Side-chain substitutions in a minibinder against Branchiostoma profilin

A tryptophan on a helix near the end of the chain is the most distinctive residue of this site on Branchiostoma profilin. A histidine and a tyrosine lie on a neighboring helix. All structures and binding outcomes here were computed, not measured.

Target sequence: MSWQQYVDQHLVATQCVTMAAICGLDGSIWAKSNGLELSQDEVATLARSFSKDEVLAANGIRIGGTKYIYLSGDDKLIRGKKDRQGVHIVKTKTAMVMALYAEPILPEQCAVVVEKLGDWLIQNDL

Starting binder: NKMEKELEKQVKELIKLIKEGDEEKFVNLLFKFSAGAFKYILENPTEEGKEKIRKLFAELKEELKKHGMSKMAVNYFELSMFMAAVVMNQ

The 90-residue binder met the target mainly through its second and fourth helices. Helix 2 ran along the target from Met1 to Gln15, while helix 4 spanned from the target's His10 to its Val112, Lys116 and Trp120. Each mutant was made from the best design so far and compared with it.

The first mutant, K32A, shortened a helix 2 lysine that had no lasting contact with the target. Predicted binding was essentially unchanged, and the lysine stayed. Alanine made no regular contact either, suggesting that the long side chain had contributed little.

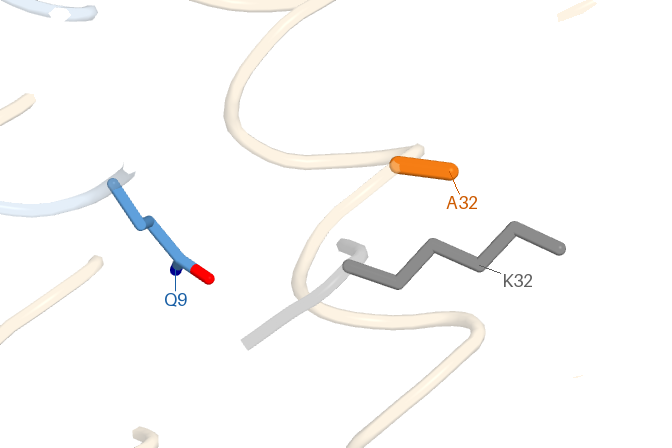
K32A near target Gln9, with the old side chain gray, the new one orange and the target's residue blue. Each close-up shows one of several predicted models, with close polar atoms joined by dashes; the discussion ignores those that don't recur across predictions.

Y76L replaced a helix 4 tyrosine that lay against the target's Met1, Tyr6, His10 and Trp120. It produced much tighter predicted binding and was carried forward. Leucine touched only Tyr6 and Trp120. A compact hydrocarbon probably fitted beside these aromatic rings better than a bulky ring with a polar hydroxyl.

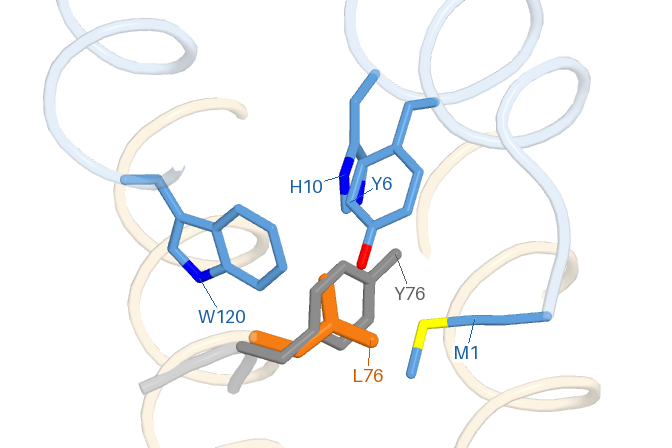
Y76L with target Met1, Tyr6, His10 and Trp120.

F82W+V87I enlarged two helix 4 residues: Phe82, which covered target Val112 and Lys116, and Val87, which met target Thr14. The change greatly decreased predicted affinity and was dropped. Ile87 still reached Thr14, but Trp82 lost Val112. One or both side chains may have been too large, despite new contacts elsewhere.

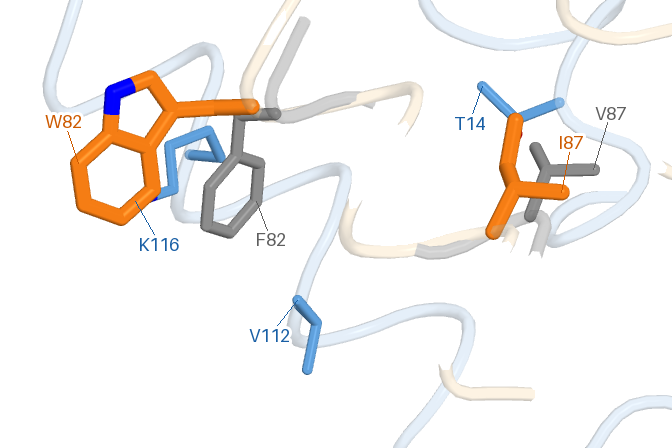
F82W+V87I with target Thr14, Val112 and Lys116.

L79H+M83D put polar groups in the middle of helix 4. Leu79 had rested on the target's His10, Lys116 and Trp120, and Met83 on its Val113 and Lys116. Predicted binding was sharply reduced, and the mutant was discarded. It could not be placed reliably on the target, though the cost of burying polar or charged groups is a plausible cause.

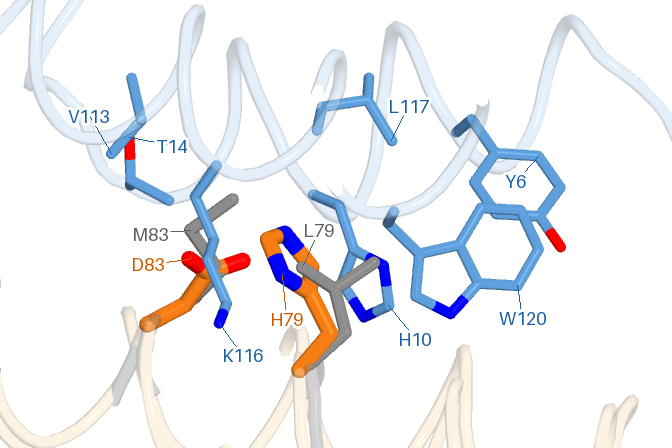
L79H+M83D overlaid on the earlier design's pose, with target residues including His10, Val113, Lys116 and Trp120.

P45K changed a binder loop proline that did not engage the target. It gave roughly equivalent predicted binding and was not kept. The lysine also stayed clear, presumably too distant to matter.

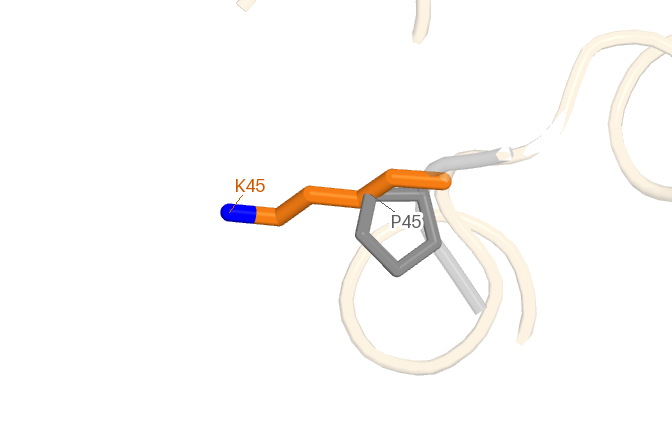
P45K, with no target residue close enough to draw.

G49S+M72F combined a substitution in helix 3, off the interface, with one in helix 4, where Met72 touched target Trp120 and Asn124. The pair increased predicted affinity and became the best design so far. Phe72 bridged the target's Met1 and Trp120, and binder Asn28 gained a hydrogen bond to the Met1 backbone. Ser49 remained off the interface. The new ring offers a likely explanation, but neither substitution was tested alone.

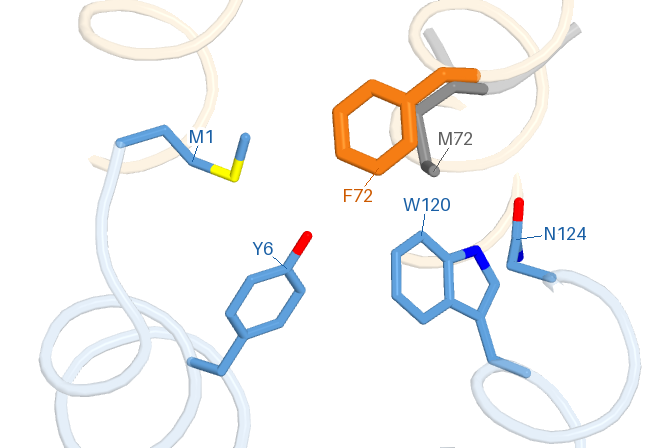
M72F with target Met1, Tyr6, Trp120 and Asn124.

L56F enlarged a helix 3 leucine outside the interface. Computed binding was about the same, so leucine remained. The ring found no target partner and was apparently just tolerated.

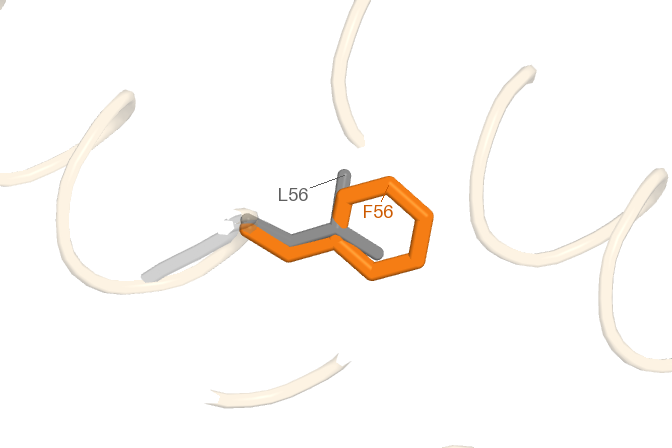
L56F, with no target residue within drawing range.

N75Q+F82H altered binder Asn75, joined to target Trp120 by a backbone hydrogen bond, and binder Phe82, over target Val112 and Lys116. It produced far looser predicted binding and was set aside. Gln75 kept the bond and added another to target Asn124, while His82 lost Val112. A smaller, more polar ring may have covered that valine poorly, although the glutamine could share the blame.

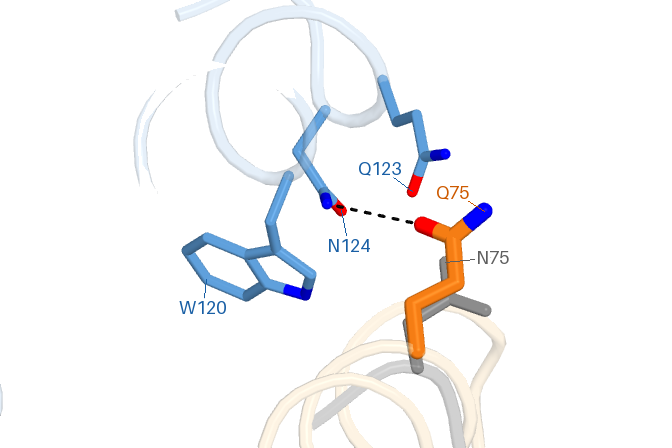
N75Q with target Trp120, Gln123 and Asn124.

N75Y changed the same asparagine beside target Trp120 on its own. It strongly decreased expected affinity and was not retained. Tyrosine leaned on Trp120 without the backbone hydrogen bond, and binder Asn28 lost its bond to target Met1. The large ring may have nudged the binder out of position.

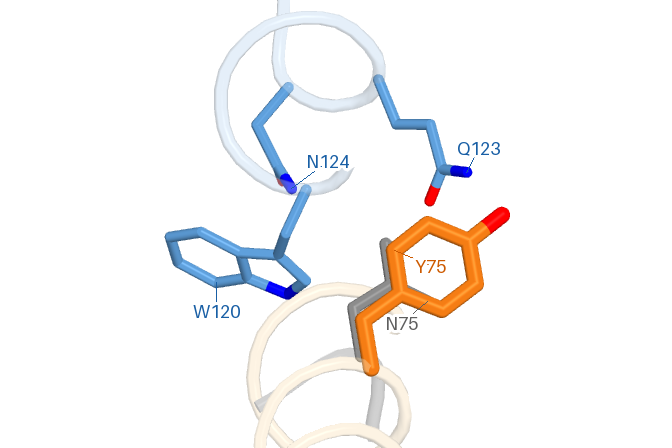
N75Y with target Trp120, Gln123 and Asn124.

L79P+S80M replaced the binder leucine lying on target His10, Lys116 and Trp120, along with the serine hydrogen-bonded to His10. Predicted binding fell steeply, and both original residues stayed. No trustworthy arrangement of the complex emerged. Proline lacks the backbone hydrogen that a helix needs and may have distorted helix 4, while methionine may have crowded the histidine.

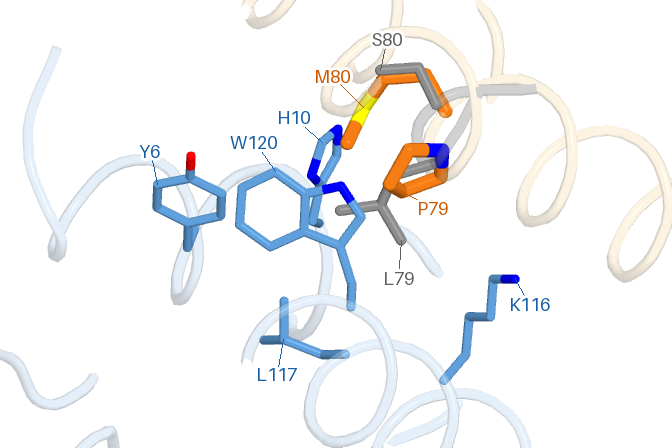
L79P+S80M overlaid on the earlier design's pose, with target Tyr6, His10, Lys116, Leu117 and Trp120.

N75G+M83T trimmed binder Asn75, next to target Trp120, and binder Met83, against target Val113 and Lys116. It yielded comparable modeled binding and was not adopted. Gly75 only grazed Trp120, while Thr83 met target His10 and hydrogen-bonded to it. Several helix 2 contacts also shifted, so gains may have balanced losses.

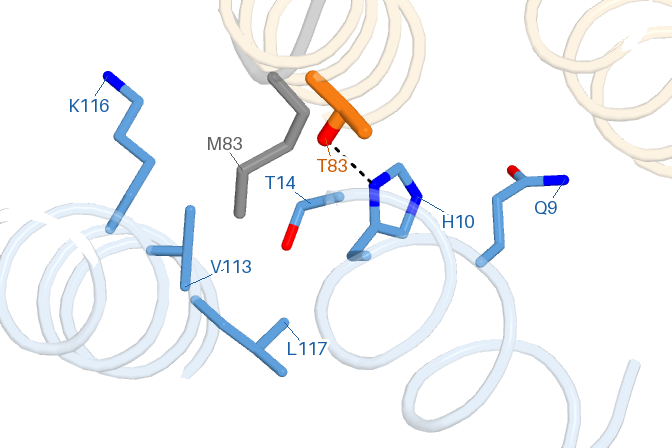
M83T with target residues including His10, Val113 and Lys116.

F31Y+V87A added a hydroxyl to Phe31 of helix 2, which nestled among target Met1, Gln5, Tyr6, Gln9 and His10, and shortened the binder valine on target Thr14. The change greatly lowered predicted affinity and was rejected. The modeled placement was too uncertain to read contacts from. A buried hydroxyl, lost packing at Thr14, or both could have been responsible.

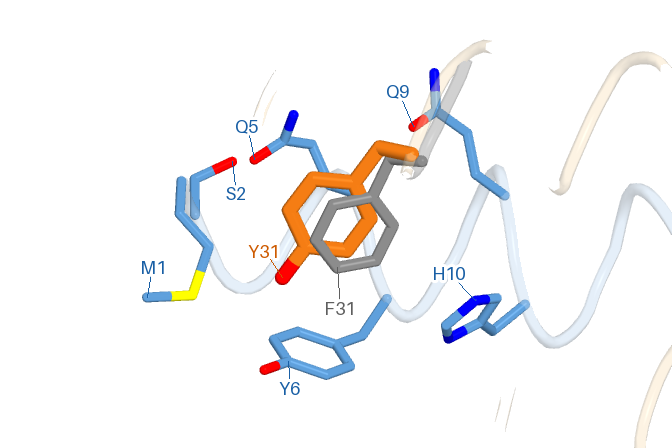
F31Y overlaid on the earlier design's pose, with target residues including Met1, Gln5, Tyr6, Gln9 and His10.

L42M+F82Y changed the helix 2 leucine touching target Gln15 and the helix 4 phenylalanine on target Val112 and Lys116. Computed binding was much weaker, and the pair was dropped. Both new residues kept those partners, so their own contacts did not explain the result. Elsewhere, binder Ala35 lost target Gln9 and binder Phe38 lost target His10, hinting that helix 2 had shifted.

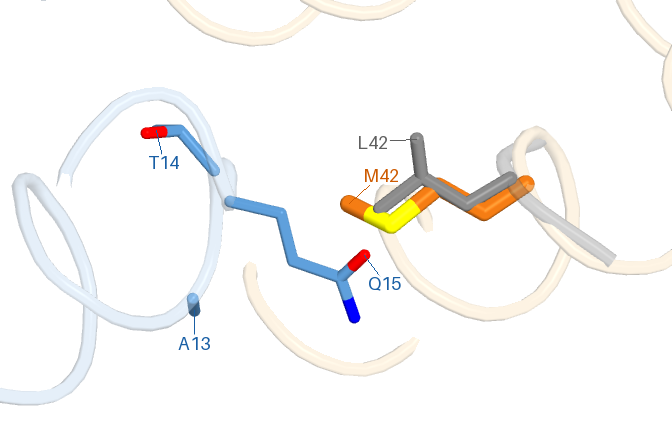
L42M with target Ala13, Thr14 and Gln15.

K32E+F77L reversed the charge of binder Lys32, which by now brushed target Gln9, and shrank Phe77, a helix 4 residue outside the interface. It produced tighter predicted binding and became the best design so far. The contacts gave no explanation, since Glu32 still only brushed Gln9 and Leu77 stayed clear. Altered electrostatics or packing within the binder might have helped, but the two substitutions were not tested separately.

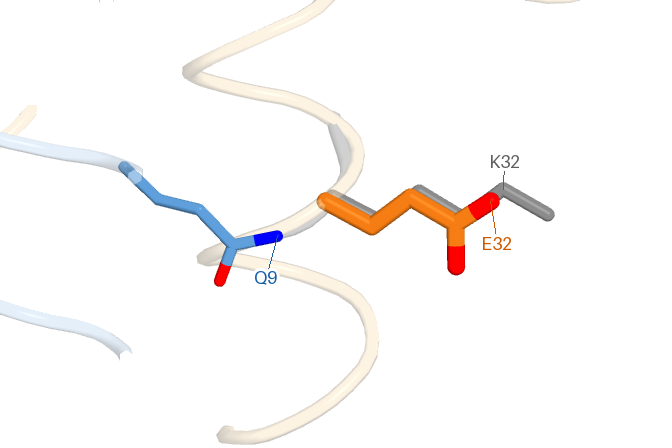
K32E with target Gln9.

A35M lengthened a helix 2 alanine that sat against target Gln9. It markedly decreased predicted affinity, and alanine was kept. Methionine reached target Ala13 as well as Gln9, but binder Asn28 lost a hydrogen bond to target Gln5. The longer side chain probably wedged apart closely fitting helices.

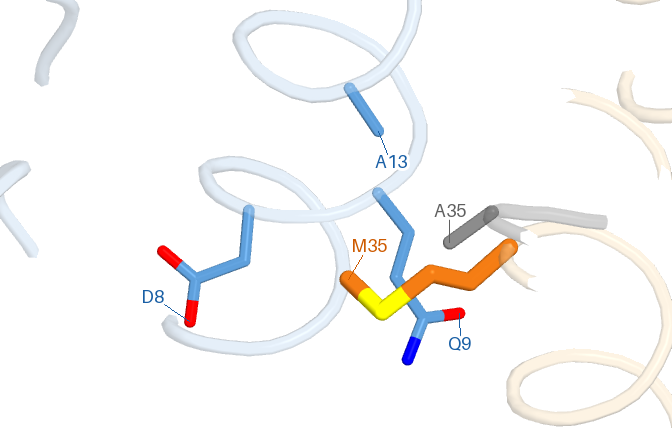
A35M with target Asp8, Gln9 and Ala13.

L79I swapped the binder leucine on target His10, Lys116 and Trp120 for its isomer. Predicted binding was reduced, and leucine stayed. Isoleucine kept the same partners, yet Trp120 lost its backbone hydrogen bond with binder Asn75 and its contact with binder Leu76. Branching nearer the backbone may have disturbed the fit around the tryptophan.

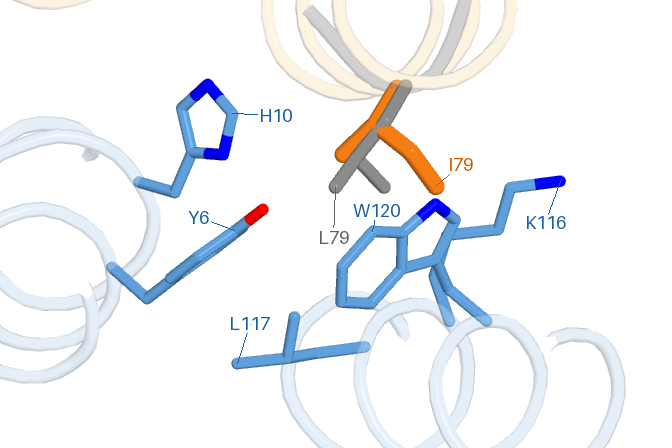
L79I with target Tyr6, His10, Lys116, Leu117 and Trp120.

The best design overall carried K32E+G49S+M72F+Y76L+F77L. It was predicted to bind far better than the start, with a confidently modeled interface.

Final binder: NKMEKELEKQVKELIKLIKEGDEEKFVNLLFEFSAGAFKYILENPTEESKEKIRKLFAELKEELKKHGMSKFAVNLLELSMFMAAVVMNQ

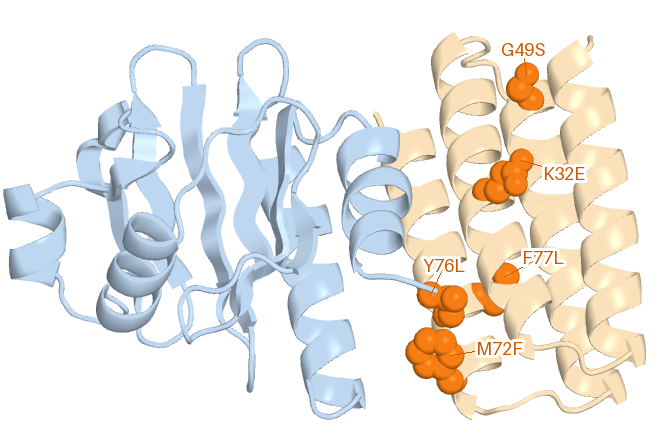
The final complex, with the target pale blue, the binder pale orange and side chains that differ from the start as orange spheres.

Against this target, the predictions favored hydrophobic side chains of closely matched shape. Around target Trp120, that meant leucine at binder positions 76 and 79, phenylalanine at 72 (tested only alongside Ser49), and Asn75 with its backbone hydrogen bond. Further along helix 4, Ser80 hydrogen-bonded to target His10, while Phe82, Met83 and Val86 covered the target patch of Val112, Val113 and Lys116, and Val87 met target Thr14. On helix 2, the favored design set a small Ala35 between the rings of Phe31 and Phe38, with Asn28 bonding to target Met1 and Gln5.

The predictions argued against bulky residues at binder positions 35 and 75, tyrosine at 76 and isoleucine at 79. Every mutant that replaced Phe82 or Phe31, or put proline or aspartate in the middle of helix 4, also fared badly, although each carried a second substitution. Added contacts alone were a poor guide, because several mutants gained a hydrogen bond and still lost predicted affinity.